# Tuning a minibinder against a DUF600 protein

The target was a DUF600 domain-containing protein from Bacilli.

Target sequence: MTKIFEDEFMEVQSDMVSLCLEYIESKADNIYIYASNENNSLTFNVFFEIKGQIATTNEVNKILSSLNMKVDDSIERRRAILKIGVQDLQKIISICTKYNQPVPTEMKLVYNVNSNSLDAHYQYENIYSNTDKASYDIFSEWMQQIKNK

Starting binder sequence: SSSFDGLSLEEARELAEALLTLRARDRRAVLQEAFADVMPGKSVESGGPDGLTLFLLGISEDVLEKILRSAERISSDPEAVRRVREAVERIRQ

The two are predicted to dock like this:
């Protein structure tokens, strides 16, 4: 029973990674996924590490162009990534509820493209919703931490 | 449908910029109220300038009005409310 829950949970996490990997066409070194569920507010966001530089979905072609590379960063593709990412987060909530497991308030996923390895961190308490911060502030702070390493 | 339902990309960007001047807690409450009946189960907490713009793209006049009324009631920051009102006014022209 617990292995069935873990398998379903990990499959959705894999779908989140695959969504972002498809967007960047595997041209990143690391993919950083932020998903948040606090007080019925769902957020999905992503940033990429490309040759030591950090970029969000609308910034990646600035970096990639210096490498003679490009991805499709159209409005429709960027909108789709956010929409599908939130749908995947809704699946996580449904799976956790189905198996009577705690629902994460925050998921931080780090996927290394070259090693095909995923590192995941979860929170179960509210992080931002009791403060003057938005979920985007948490995402931005994480992105800044990665930029400064 | 984009032509009947809503905000163009530039209008969505303008409204997003105005909404981002609200305190984060107020902005979340405004968006939760405005979208409560239209997109149940959808996220109303969106990320940053680009994410919020993409979220607002194509919203209807009804949602736009709800955003304005909710901002006026919820926010205690009159400058932020003025920016939201001005953005809505320009969109409606």
């Amino acid at each position: 029973m617990t292995k069935i829950f873990e398998d379903e949970f990990m499959e959705v996490q894999s779908d989140m990674v695959s969504l972002c990997l498809e967007y960047i066409e595997s041209k990143a070194d690391n993919i950083y996924i932020y998903a948040s569920n606090e007080n019925n507010s769902l957020t999905f966001n992503v940033f990429f590490e490309i040759k030591g530089q950090i970029a969000t979905t609308n910034e990646v072609n600035k970096i990639l162009s210096s490498l003679n590379m490009k991805v499709d960063d159209s409005i429709e593709r960027r909108r789709a990534i956010l929409k599908i990412g939130v749908q995947d987060l809704q699946k996580i909530i449904s799976i956790c509820t189905k198996y009577n497991q705690p629902v994460p308030t925050e998921m931080k996923l780090v996927y290394n493209v070259n090693s095909n390895s995923l590192d995941a961190h979860y929170q179960y308490e509210n992080i931002y919703s009791n403060t003057d911060k938005a979920s985007y502030d948490i995402f931005s702070e994480w992105m800044q931490q990665i930029k400064n390493k | 449908s984009s032509s009947f339902d809503g905000l163009s990309l530039e209008e969505a960007r303008e409204l997003a910029e105005a909404l981002l001047t609200l305190r984060a807690r107020d902005r979340r409450a405004v968006l939760q109220e405005a979208f409560a009946d239209v997109m149940p189960g959808k996220s109303v907490e969106s990320g940053g300038p680009d994410g919020l713009t993409l979220f607002l793209l194509g919203i209807s006049e009804d949602v736009l009005e709800k955003i304005l009324r909710s901002a006026e009631r919820i926010s205690s920051d009159p400058e932020a409310v003025r920016r939201v009102r001005e953005a809505v006014e320009r969109i409606r022209q």

However plausible they seem, the structures and binding effects described here were computed, not measured.

## Trial 1: Leu54 and Leu57

Putting aspartate in place of the binder's Leu54 and glutamate in place of Leu57 was predicted to impair binding severely. Leu54 had rested against target Ile75, Arg78 and Arg79, and Leu57 against Arg79. The variant had no reliable placement, suggesting that these arginines offered nonpolar surface as well as charge. The starting design remained the template, the best design so far.

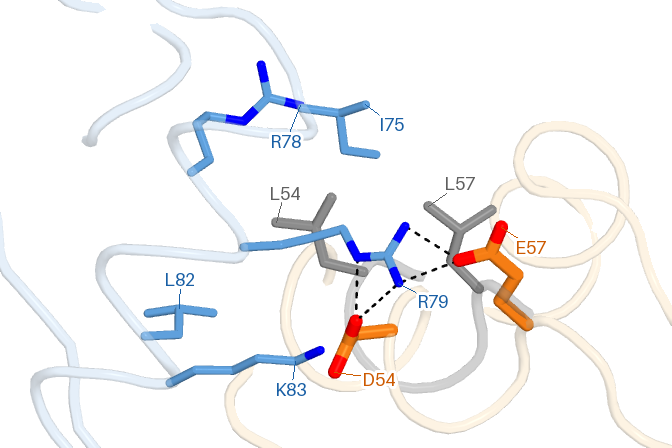
Aspartate and glutamate (orange) in place of Leu54 and Leu57 (gray), with target Ile75, Arg78 and Arg79 (blue). Only one of the repeated predictions is pictured each time, with dashes for its possible hydrogen bonds; only those that persist from model to model count as bonds in the text.

## Trial 2: Gly47 and Asp50

With glutamate in place of both Gly47 and Asp50, the modelled interaction got stronger, and this variant became the template. In the binder's loop, Glu47 lay against target Ala134, whereas glycine had only grazed target Asn45 and Tyr136. On helix 3, Glu50 kept aspartate's contact with target Asn58 and salt bridge to Arg78, while its longer side chain added packing against Arg78. Either mutation could have been responsible.

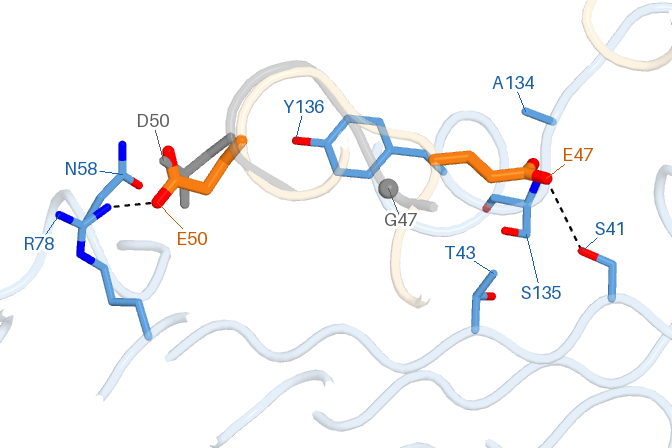
Glutamate in place of Gly47 and Asp50, with target Asn58, Arg78 and Ala134.

## Trial 3: Val38, Lys42, Glu47 and Asp62

Glutamate in place of Val38 and Asp62, glutamine in place of Lys42 and glycine in place of Glu47 gave a design superior by the score. All four were carried forward. Unlike lysine, Gln42 engaged the target steadily, touching Asn40 and hydrogen-bonding to Gln90. Gly47 gave up target Ala134, and positions 38 and 62 had no lasting contacts before or after. Elsewhere, binder Arg25 gained a salt bridge to target Asp132. No single mutation could be credited.

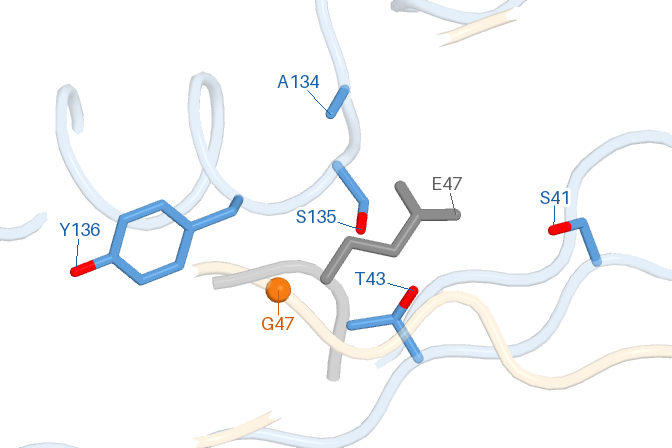
Glycine in place of Glu47, with target Ala134, Ser135 and Tyr136.

## Trial 4: Ala24

Leucine in place of Ala24 made the modelled interaction much weaker and was not kept. Both side chains reached target Ala134 from helix 2, but the variant lost contacts elsewhere, including binder Arg25's salt bridge. The extra bulk may have nudged the binder out of a close fit.

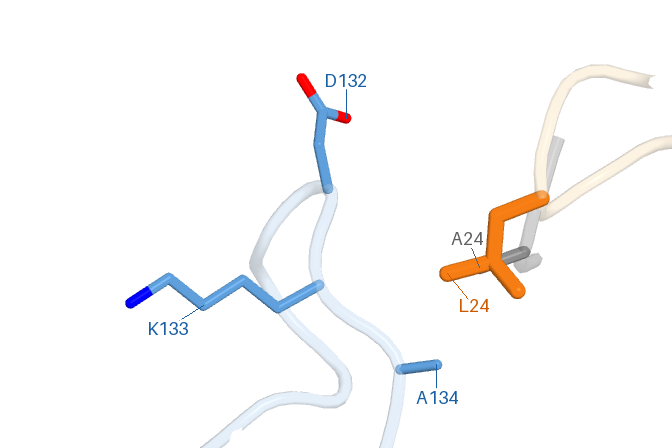
Leucine in place of Ala24, with target Asp132, Lys133 and Ala134.

## Trial 5: Arg28 and Glu45

With valine in place of Arg28 and asparagine in place of Glu45, the design was far inferior to the template by the score. Arg28 had leaned on target Ser41 and Tyr128; valine only brushed the surface. Glu45 had hydrogen-bonded to target Leu42, Thr43, Tyr128 and Ser135; asparagine merely rested on Thr43. The shorter side chains probably lacked the necessary reach.

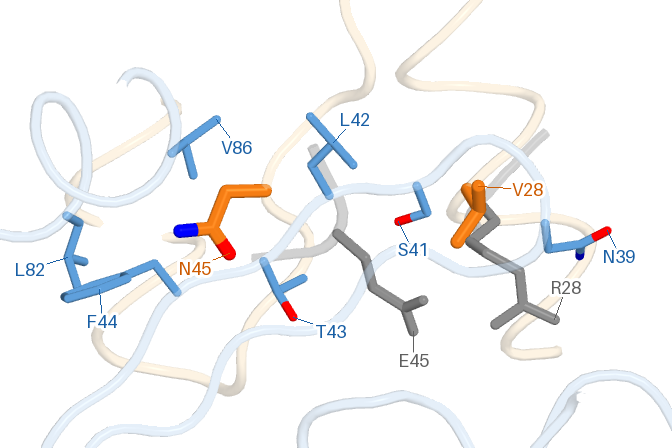
Valine in place of Arg28 and asparagine in place of Glu45, with target Asn39, Ser41 and Thr43.

## Trial 6: Gly47 and Glu50

Tryptophan in place of Gly47, together with tyrosine in place of Glu50, was predicted to impair binding greatly, so the template stood. No dependable binding arrangement emerged. Removing the charge that had paired with target Arg78, or crowding the loop near target Tyr136, could have contributed.

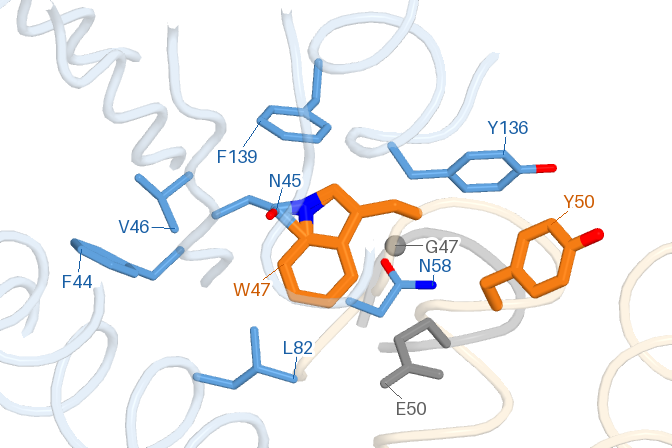
Tryptophan in place of Gly47 and tyrosine in place of Glu50, with target Asn45, Asn58 and Tyr136.

## Trial 7: Ala24 and Arg28

Pairing leucine in place of Ala24 with isoleucine in place of Arg28 left the modelled interaction much weaker than the template's. Leu24 now touched target Tyr128 as well as Ala134, while Ile28 traded target Tyr128 for Asn39. Binder Arg25 again lost its salt bridge. Leucine alone had already been costly, so isoleucine's share was unclear.

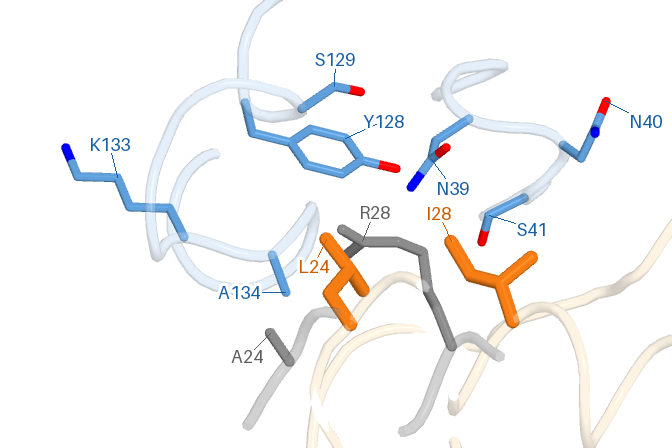
Leucine in place of Ala24 and isoleucine in place of Arg28, with target Asn39, Tyr128 and Ala134.

## Trial 8: Leu9, Arg25, Glu50 and Leu57

Glutamate in place of Leu9, threonine in place of Arg25 and tyrosine in place of both Glu50 and Leu57 proved far inferior by the score, and none was kept. On helix 1, Glu9 added a salt bridge to target Arg78, and Tyr57 gained a hydrogen bond to target Glu76. However, Tyr50 lacked glutamate's bridge to Arg78, and Thr25 lost arginine's hold on target Thr131 and Asp132. The new contacts apparently did not repay the losses.

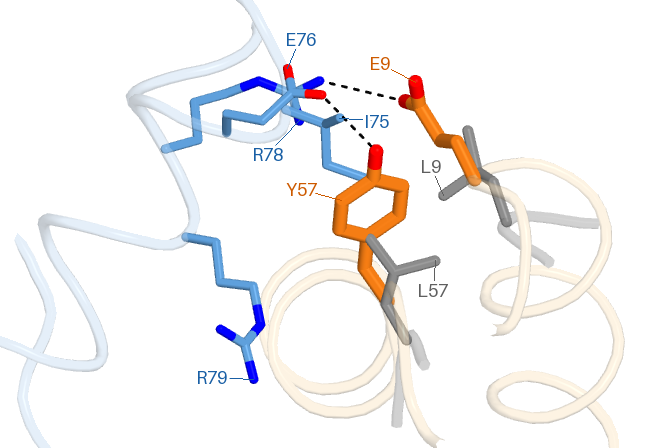
Glutamate in place of Leu9 and tyrosine in place of Leu57, with target Ile75, Glu76, Arg78 and Arg79.

## Trial 9: Gly41 and Gly48

Tyrosine in place of Gly41 and tryptophan in place of Gly48 were predicted to impair binding sharply, leaving the template unchanged. Tyr41 met target Gln90, and Trp48 covered target Asn45, Leu82 and Tyr136, where glycine had made little contact. Yet the binder's loop lost hydrogen bonds to target Asn40 and Gln90, perhaps because the rings distorted a shape that glycine allowed.

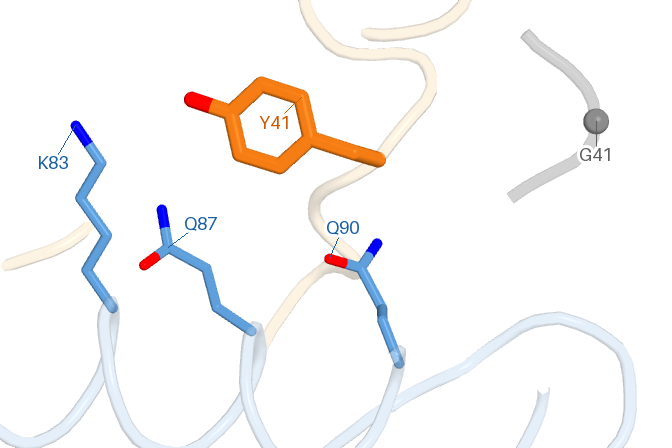
Tyrosine in place of Gly41, with target Lys83, Gln87 and Gln90 and the old binder overlaid on the new pose.

## Trial 10: Arg27, Gln42, Glu45 and Leu54

This trial put phenylalanine in place of Arg27, isoleucine in place of Glu45 and tyrosine in place of Gln42 and Leu54. The modelled interaction got far weaker than the template's, and the binder could not be placed with confidence. Arg27 had scarcely met the target, so disruption of the polar bonds from Gln42 and Glu45, or of Leu54's fit against the target helix, seemed likelier causes.

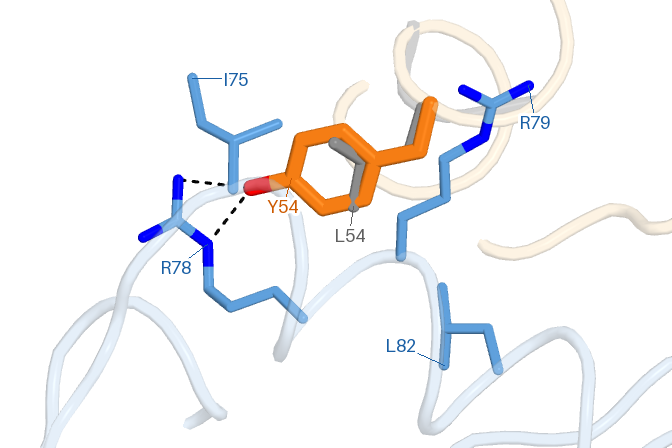
Tyrosine in place of Leu54, with target Ile75, Arg78, Arg79 and Leu82.

## Trial 11: Glu50

Leucine in place of Glu50 was far inferior by the score and was dropped. Leucine still touched target Asn58 but could not form the salt bridge to Arg78, and polar contacts from binder Arg25, Gly41 and Glu45 also disappeared. This lone mutation gave the clearest hint that negative charge mattered here.

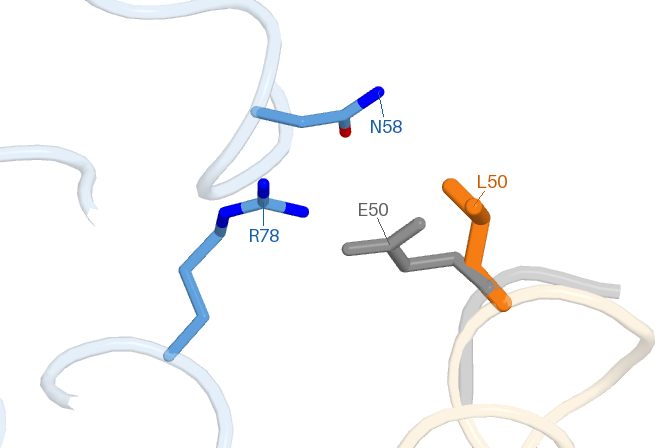
Leucine in place of Glu50, with target Asn58 and Arg78.

## Trial 12: Ser43

Aspartate in place of Ser43 was predicted to improve binding and entered the template. Serine had made backbone hydrogen bonds with target Asn40 and Leu42. Aspartate kept the Leu42 pairing and added hydrogen bonds to target Thr43 and Ser135, whose hydroxyls suit a carboxylate. These bonds may have reseated the loop: binder Gly41 switched to target Leu42, Gln42 moved to target Val86, and Met39 reached target Lys83.

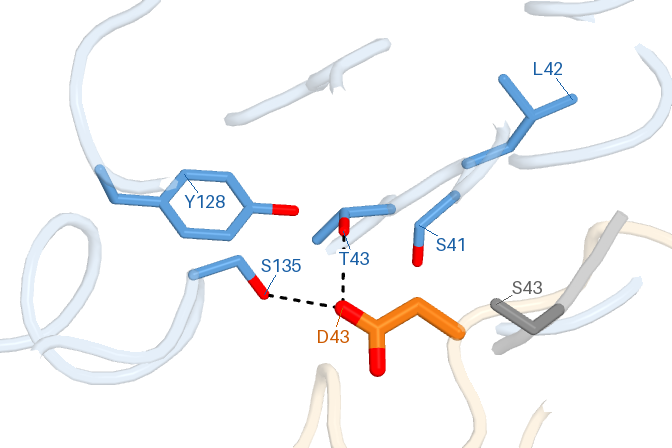
Aspartate in place of Ser43, with target Leu42, Thr43 and Ser135 and the old binder overlaid on the new pose.

## Trial 13: Asp43

With isoleucine in place of Asp43, the modelled interaction got weaker, so aspartate stayed. Isoleucine's backbone paired with target Asn40 and Leu42, and it touched Ser41, but the hydrogen bonds to target Thr43 and Ser135 vanished. Nonpolar packing seemed an inadequate substitute.

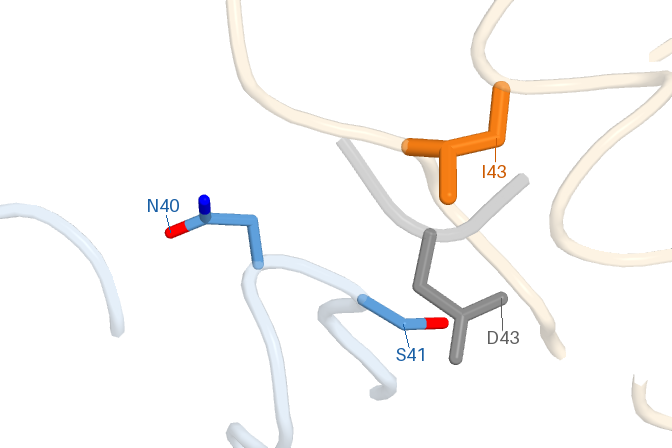
Isoleucine in place of Asp43, with target Asn40 and Ser41 and the old binder overlaid on the new pose.

## Trial 14: Gly41, Glu50, Leu54 and Leu57

Tyrosine in place of Gly41, serine in place of Glu50 and tryptophan in place of Leu54 and Leu57 were predicted to impair binding heavily. The template stood. Without a trustworthy model of the complex, the cause was uncertain, though the mutations removed target Arg78's charged partner and enlarged both residues that had fitted against target Ile75.

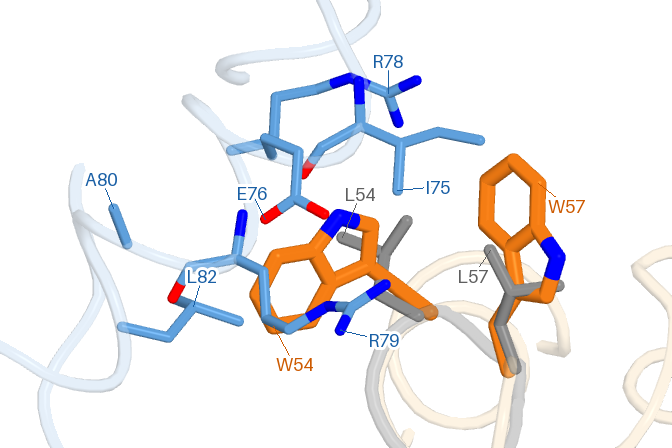
Tryptophan in place of Leu54 and Leu57, overlaid on the template's pose, with target Ile75, Arg78 and Arg79.

## Trial 15: Gln42 and Glu50

Valine in place of Gln42 and aspartate in place of Glu50 gave a design far inferior to the template by the score. Val42 still touched target Val86, and Asp50 retained target Asn58 and the Arg78 salt bridge. Binder Met39 and Phe55 lost contact with target Lys83 and Arg79, respectively, but the contacts did not readily explain so large a drop.

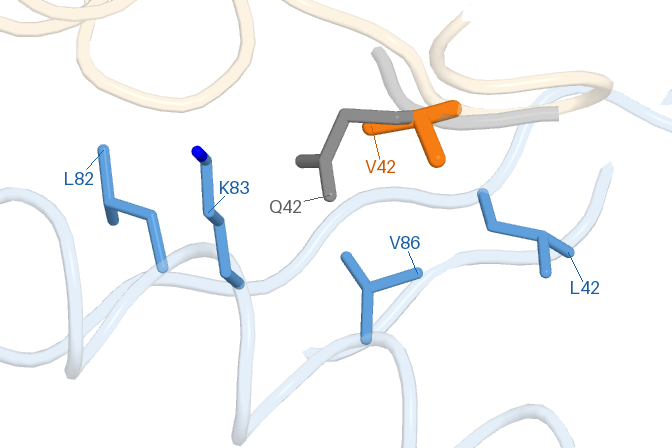
Valine in place of Gln42, with target Leu42, Lys83 and Val86.

## What the predictions favored

The best design came from trial 12 and was far superior to the start by the score. It carried the new residues Glu38, Gln42, Asp43, Glu50 and Glu62.

Final binder sequence: SSSFDGLSLEEARELAEALLTLRARDRRAVLQEAFADEMPGQDVESGGPEGLTLFLLGISEEVLEKILRSAERISSDPEAVRRVREAVERIRQ

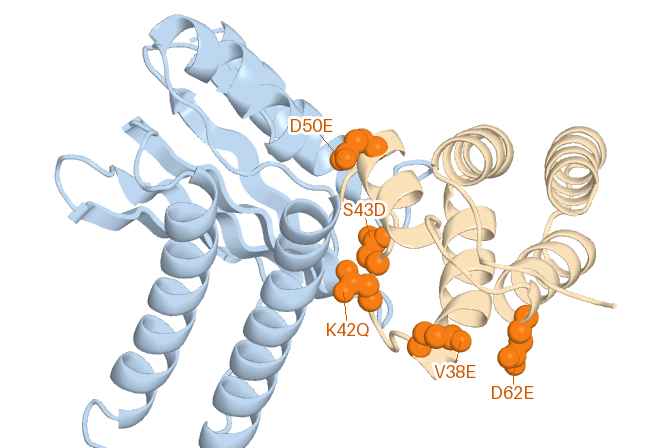
The final complex, with the target pale blue, the binder pale orange and side chains that differ from the start as orange spheres.

Against the target helix bearing Ile75, Arg78, Arg79 and Leu82, the predictions favored an acid at binder position 50, probably glutamate, beside nonpolar Leu54, Phe55 and Leu57. Along the target strand at Leu42 and Thr43, they favored backbone pairing from binder Gly41 and Asp43, with aspartate making further hydrogen bonds. Near target Tyr128 and Ala134, they favored the binder's small Ala24 and, less certainly, its long Arg28.

The clearest things to avoid were extra bulk at binder position 24 and nonpolar replacements for Asp43 or Glu50. Aromatics replacing loop glycines, acids or aromatics at 54 and 57, and replacements of Arg25 or Glu45 were also predicted to impair binding, though these were tried only in combinations.